# Fitting a helical minibinder to a PadR family regulator

A binding site that mixes greasy and charged groups poses two problems at once. Nonpolar surfaces must meet closely enough to exclude water, while charges that lose their water need new partners. The site considered here, on a PadR family transcriptional regulator from a Gemmatimonadota bacterium, combines leucine, proline and tyrosine with arginine, lysine and aspartate.

Target sequence: MPRPSDPRTPPLRPPVFHILLALAGQDLHGLGIADEVEKASGGALELGPATLYRSLAELSDHGLVTVLPKGPPGADPRRKYYRITEPGRELVTTEATRLAGVLEVARARSVLPRGT

Starting binder, 90 residues: SNEDLDEALEAIEEAISEGAPIEELKEKAIEVADLMPPNKELEEAWWFLAFLVDDYSEEKVLSPEQTERLMDAAMDLMEEFEKYLEELNQ

Folding the sequences together gives this model.
């Protein structure tokens, strides 16, 4: 059964989840988002400019992120900054909650090591 | 490849100079991004070009000033690519 990819439909695609997660912490420009996604994923997800640009355009079209008219004070004026919207924040929170539940199953089945 | 990237850069430069529609410039910018090696300076120059393309996305016809800014951004990106190639050749 084919389904169109809607960025809002769980489970979120990894670029969608990680971009929103990065922006939930702070407003960022393109390279800053890529850096935060790489760090948060432990290097597992490296978003190149084309993938990131397409993903940001898609997220913006669905009202999940917005482009700031100006960067923060002192920011390079050649940089475009993005901000997560309230719907974007709700979406990433819902997905993070879903993933937390999956991790509890993994702990219960001893797939995930005990760690703190 | 570097040859493919060189061709893509020439194509967007030519499209800008010929007054191509902004939608075509956006597609060509994405093609450049798909071909770029991981390099911070190239990526910064590319993001600035992409910013201008997005900033002008509602324009039916670009002004001479807008065209000049796009050309300057494309030339800066080509210059960063030449620097990257020089570093590879040592």

All structures and binding effects described here are computed, not measured.

The binder initially docks through helices 2 and 3. Its K26, I30, W46, W47, A50 and D54 gather around target Y53, while its D34 and E44 form salt bridges with target R54 and R79. Each candidate carries substitutions in the binder and is compared with the working design, the best sequence up to that point.

## A33L+A50V

With A33L+A50V, the binder is predicted to underperform the working design by a wide margin. Binder A33, in helix 2, lies against target P49 and A50, and binder A50, in helix 3, meets target Y53. Enlarging both leaves no reliable docking arrangement. Crowding is plausible, though either substitution could be responsible.

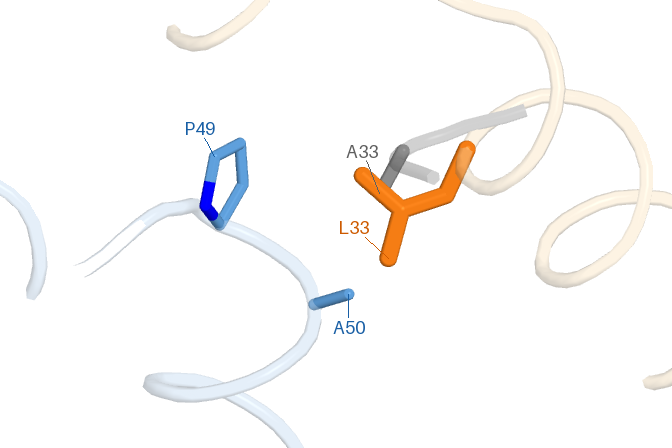
A33L beside target P49 and A50, with the old side chain gray, the new one orange and target residues blue. Here and below, any dashes link polar atoms that lie close in one sampled model; the text follows the consensus of the predictions, so the two can differ.

## K26R+A33V

The K26R+A33V candidate is expected to bind more weakly than the working design. V33 retains alanine's contacts, but R26 in helix 2 only grazes target Y53, and the binder's loop residue M36 leaves target P49. The branched valine may hold the surfaces apart, although the arginine could also contribute.

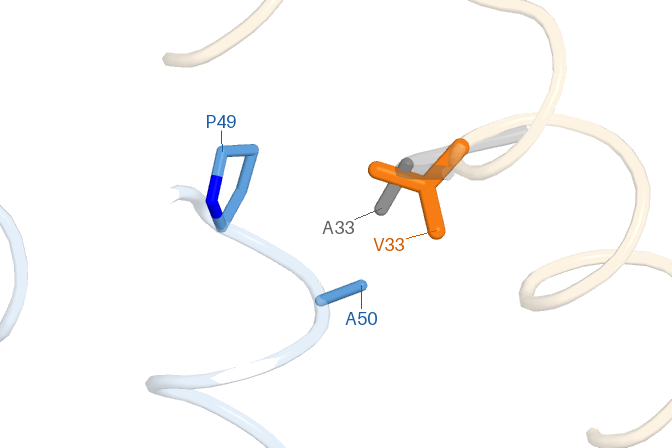
A33V beside target P49 and A50.

## W47D+F51D

Comparing W47D+F51D with the working design, the predicted advantage lies heavily with the working design. In helix 3, W47 covers target G30, P49, L52 and Y53, while F51 rests against target K80. With aspartates there, no dependable pose emerges. Short, charged side chains probably cannot replace the nonpolar surface of these rings.

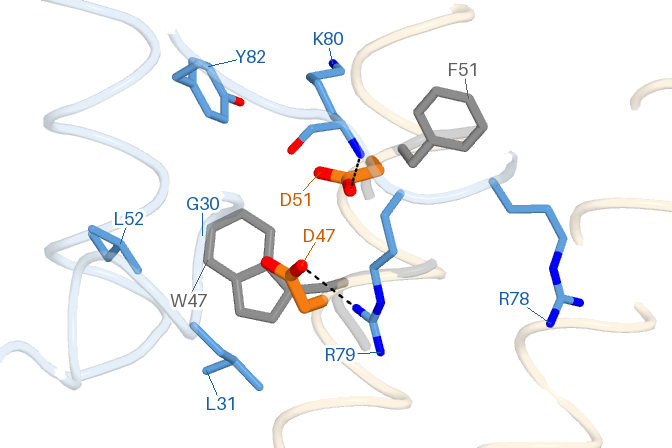
W47D+F51D among target G30, L31, L52, R78, R79, K80 and Y82.

## I22F+W46F

The binder carrying I22F+W46F falls far short of the working design in the prediction, and its placement is uncertain. I22, in helix 2, has no lasting target contact, whereas W46, in helix 3, touches target P49 and Y53. Phenylalanine may cover that pair less well, or the bulkier residue 22 may disturb the binder's fold.

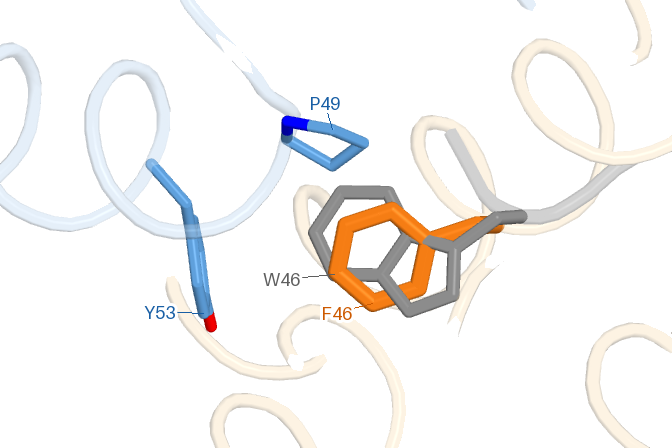
W46F beside target P49 and Y53.

## D34T+E44W+F51L

D34T+E44W+F51L gives much weaker computed binding than the working design. The substitutions remove the charges that pair with target R54 and R79, along with the ring beside target K80. The candidate cannot be placed reliably, so the separate costs remain unknown.

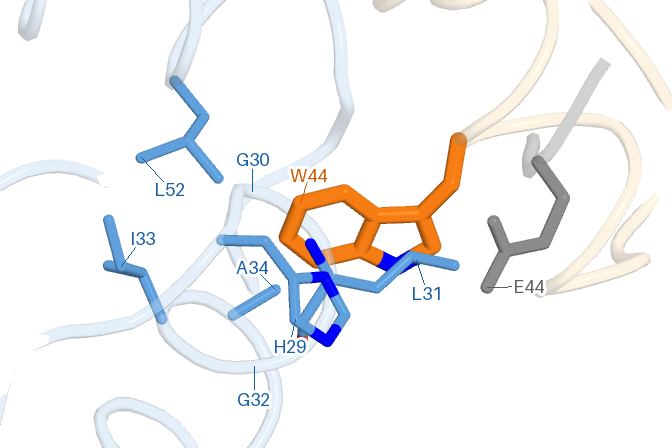
E44W, with the candidate laid onto the earlier design's pose, near target H29, G30, L31 and L52.

## D34N+E43D

Between D34N+E43D and the working design, predicted binding is roughly tied. Neutral N34 gives up the salt bridge to target R54 and just brushes target A50. In helix 3, the shorter D43 keeps target P49 but loses L31, and binder M36 also leaves P49. These contacts appear dispensable here, and the working design stays unchanged.

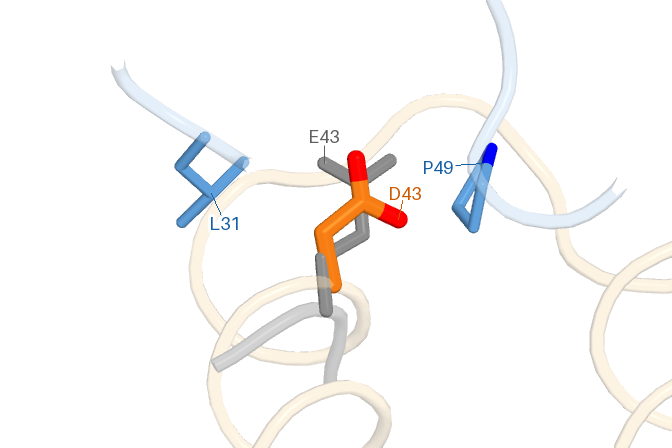
E43D beside target L31 and P49.

## E23G+I30L

With E23G+I30L, the binder is predicted to outperform the working design. Both positions are in helix 2, but residue 23 makes no persistent target contact before or after. L30 keeps isoleucine's contact with target Y53 and adds R54. Leucine branches farther from the backbone, which may help it reach the arginine's nonpolar stem, though its effect is not isolated. Both substitutions are carried forward.

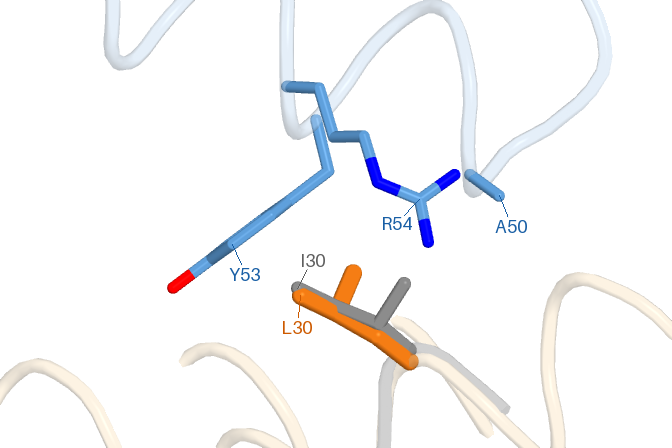
I30L beside target A50, Y53 and R54.

## L30V+D54Q

The L30V+D54Q candidate is expected to bind far more weakly than the working design. The shorter V30 scarcely reaches target A50, Y53 and R54. In helix 3, Q54 loses aspartate's hydrogen bond to target Y53 and salt bridge to target K80. Binder D55 picks up K80, but that apparently cannot offset a looser hold on both sides of the tyrosine.

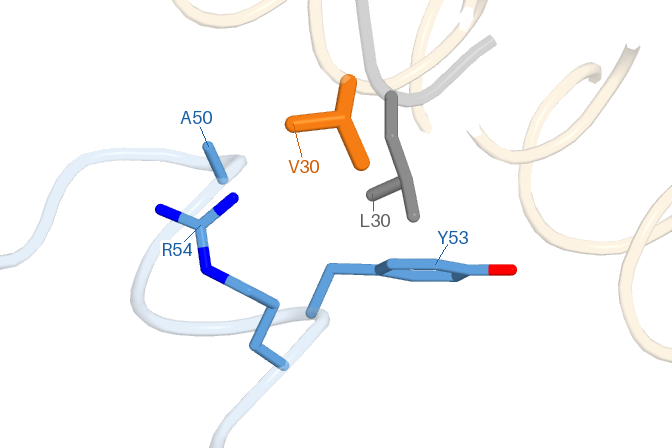
L30V beside target A50, Y53 and R54.

## A33G

Setting A33G against the working design, the predicted advantage goes to the candidate. Glycine makes only slight contact with target P49 and A50, but binder W46 now reaches target A50. Removing the methyl group may let the surfaces settle closer, consistent with the poorer candidates that carry valine or leucine here. G33 joins the working design.

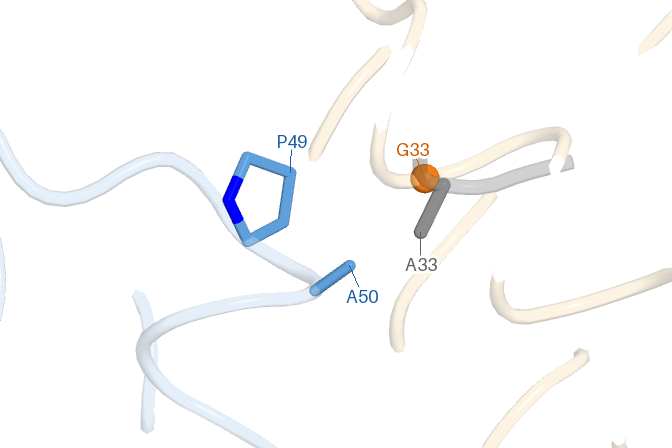
A33G beside target P49 and A50.

## L30E

The L30E binder underperforms the working design in the prediction. Glutamate still touches target Y53 and R54 and forms a salt bridge with the latter, while binder K26 gains a hydrogen bond to Y53. However, contact with target A50 disappears. The new polar interactions probably do not repay the lost nonpolar contact and the cost of dehydrating a carboxylate.

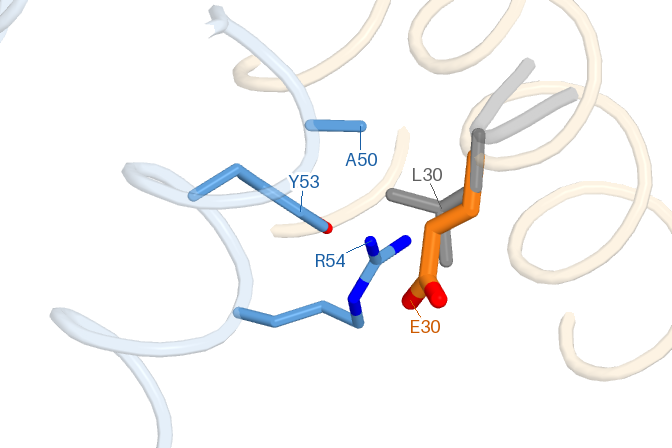
L30E beside target A50, Y53 and R54.

## L30Y

L30Y gives far weaker computed binding than the working design, with no trustworthy pose. Leucine fits among target A50, Y53 and R54, and tyrosine's long, rigid side chain may be too much for that space.

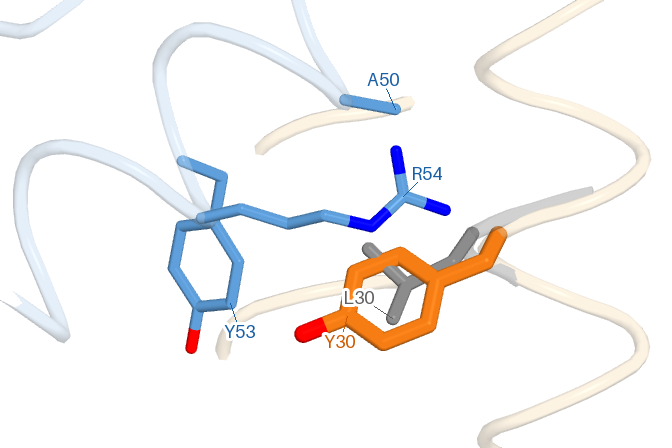
L30Y beside target A50, Y53 and R54.

## W47H

Between W47H and the working design, the prediction strongly favors the working design. Docking again becomes uncertain. Histidine is aromatic but smaller and more polar than tryptophan, and probably cannot span target G30, P49, L52 and Y53. This lone substitution shows how much the modelled interface depends on W47.

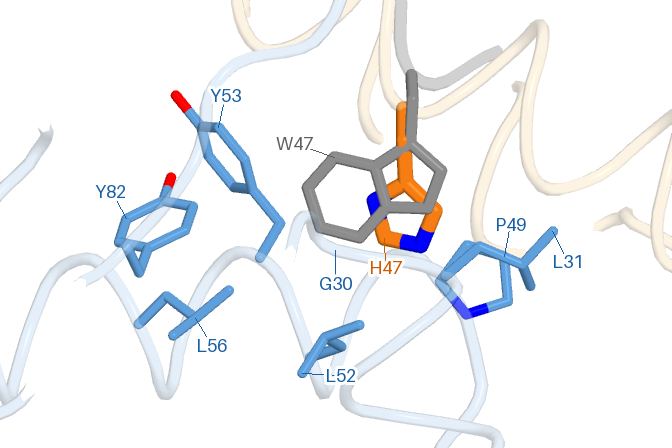
W47H among target G30, L31, P49, L52, Y53, L56 and Y82.

## D34L+D55E

With D34L+D55E, the binder is predicted to perform far below the working design. L34 trades the salt bridge to target R54 for contact with target A50, and E55, in helix 3, loses target K80. Binder L30 also leaves R54, and W46 leaves target A50. Since the earlier N34 candidate tolerates losing the R54 bridge, the K80 loss or the shifted packing is a likelier cause.

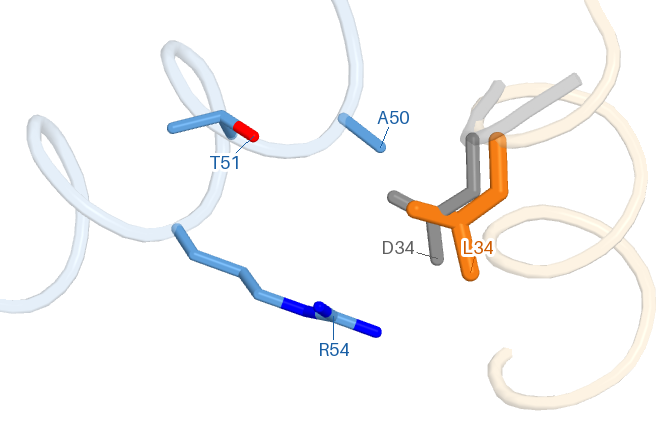
D34L beside target A50, T51 and R54.

## L30F+K40E+E44M

The L30F+K40E+E44M candidate is expected to bind much more weakly than the working design. F30 keeps leucine's partners, and binder F51 gains target Y53. In helix 3, E40 abandons lysine's salt bridge to target D35, touches target L31 and takes over R79 from residue 44. M44 leaves L31 and rests against target D76 and R79. The contacts do not single out a cause.

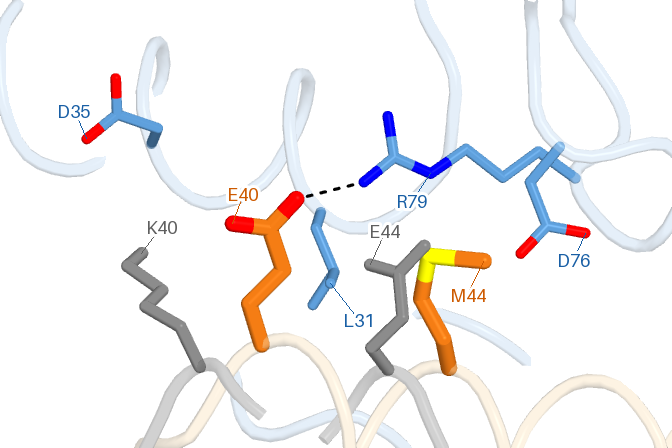
E44M and K40E beside target L31, D35, D76 and R79.

## E44Y

Comparing E44Y with the working design, predicted binding favors the working design by a large margin. Tyrosine stays in contact with target L31 and R79, and replaces a like-charge encounter with target D76 by a hydrogen bond. It cannot form the R79 salt bridge, however. That charge pair seems to matter more, in keeping with the candidates carrying W44 or M44.

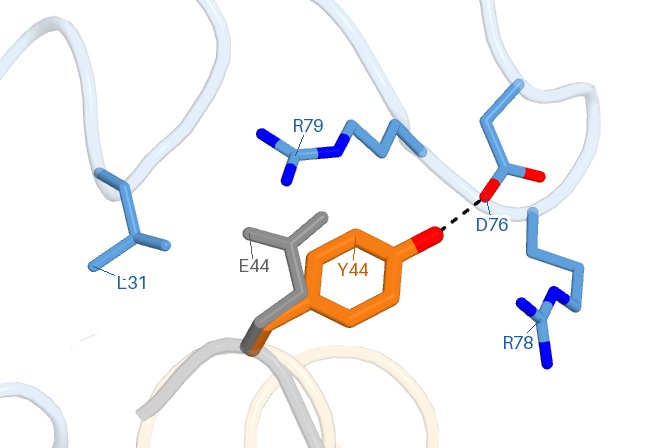
E44Y beside target L31, D76, R78 and R79.

## K40R+F51M

The K40R+F51M binder outperforms the working design in the prediction. R40 preserves the salt bridge to target D35. M51 gives up target Y82, touches Y53 and K80, and adds a backbone hydrogen bond with K80. Methionine's flexibility may ease that fit, although arginine could share the credit. Both substitutions are kept.

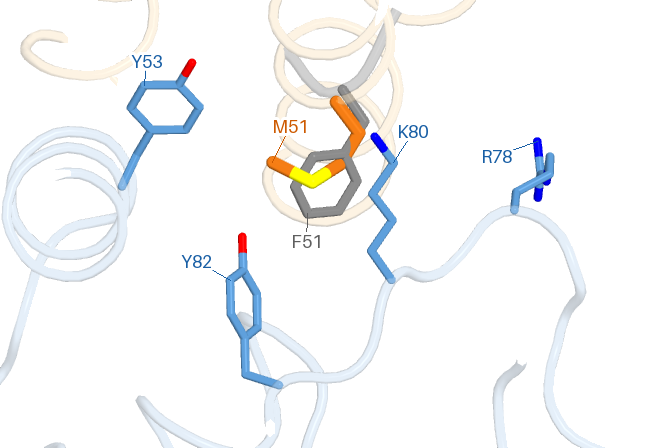
F51M beside target Y53, R78, K80 and Y82.

## E10N+E43S+M51Y

E10N+E43S+M51Y gives stronger computed binding than the working design. Residue 10, in helix 1, has no regular target contact in either form, and S43 largely withdraws from target L31. Y51 gives up methionine's Y53 contact and backbone bond, but lies along target R79 and K80 and hydrogen-bonds to the backbone of target G30. Binder F48 also gains target D76. Tyrosine's pairing of a ring with a hydroxyl plausibly helps, though it is not tested alone. All three substitutions are carried forward.

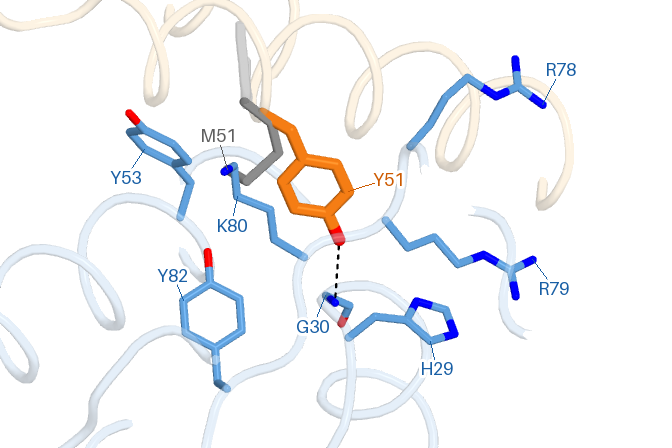
M51Y among target H29, G30, Y53, R78, R79, K80 and Y82.

## G33V+F48W

Between G33V+F48W and the working design, the working design holds a large predicted advantage. V33 presses against target P49 and A50, while binder L30 and W46 lose target A50 and M36 loses P49. In helix 3, W48 keeps target R78 but loses D76. Binder S43 gains target L31, yet the overall pattern again suggests that bulk at 33 props the interface open. The tryptophan may add to the cost.

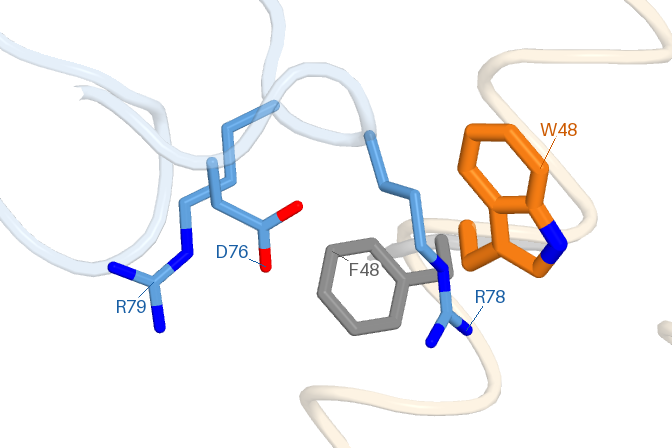
F48W beside target D76, R78 and R79.

## L30D+F48R

With L30D+F48R, the binder is predicted to underperform the working design severely. D30 loses all of leucine's steady contacts, and R48 places a positive charge beside target R78. Binder W47 and Y51 find new contacts, but Y51 loses target G30 and R79, and K26 leaves target Y53. Lost nonpolar contact and charge repulsion probably both contribute.

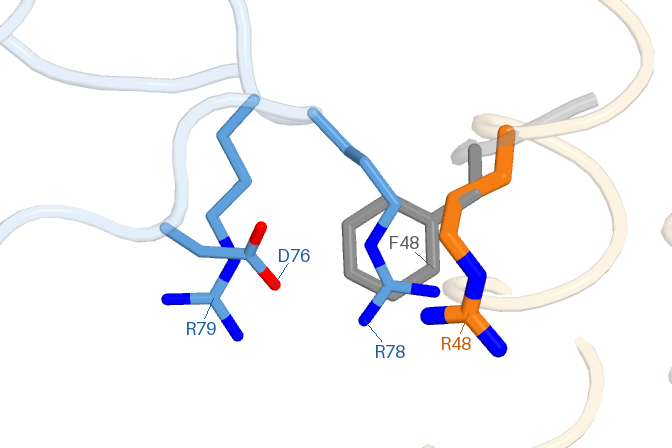
F48R beside target D76, R78 and R79.

## The resulting design

The best design overall carries E10N+E23G+I30L+A33G+K40R+E43S+F51Y. Its predicted binding is far better than that of the starting binder, and its interface is modelled with confidence.

Final sequence: SNEDLDEALNAIEEAISEGAPIGELKEKALEVGDLMPPNRELSEAWWFLAYLVDDYSEEKVLSPEQTERLMDAAMDLMEEFEKYLEELNQ

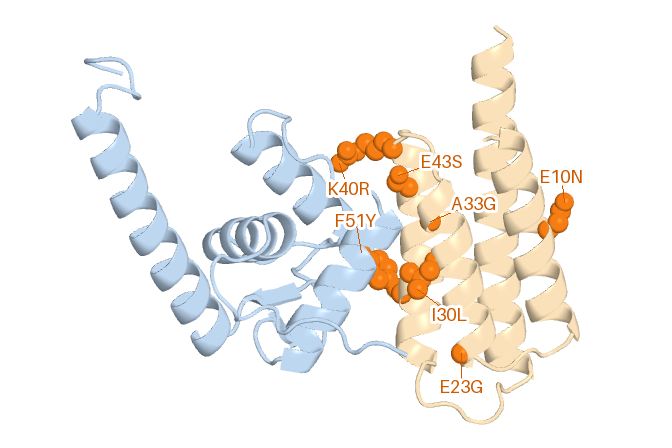
The final complex, with the target pale blue, the binder pale orange and side chains that differ from the start as orange spheres.

## What the target asks of a binder

The predictions favor a closely fitted nonpolar center around target P49 and Y53. Binder W47 is its best-supported anchor, with W46 alongside. Position 30 does best with leucine, and position 33 with glycine, which appears to leave room for its neighbors. Binder K26, A50 and D54 complete the surroundings of Y53, though none is varied alone.

Around this center, the predictions favor complementary charges: binder E44 for target R79, R40 or lysine for target D35, and D55 for target K80. Binder D34 pairs with target R54 but appears less essential. Against the target loop from D76 to K80, the best design uses phenylalanine at 48 and tyrosine at 51, whose hydroxyl can reach the target backbone.

The changes to avoid, on this computed evidence, are added bulk at 33, a smaller polar residue at 47, acidic or aromatic residues at 30, loss of the negative charge at 44 and, less certainly, a positive charge at 48.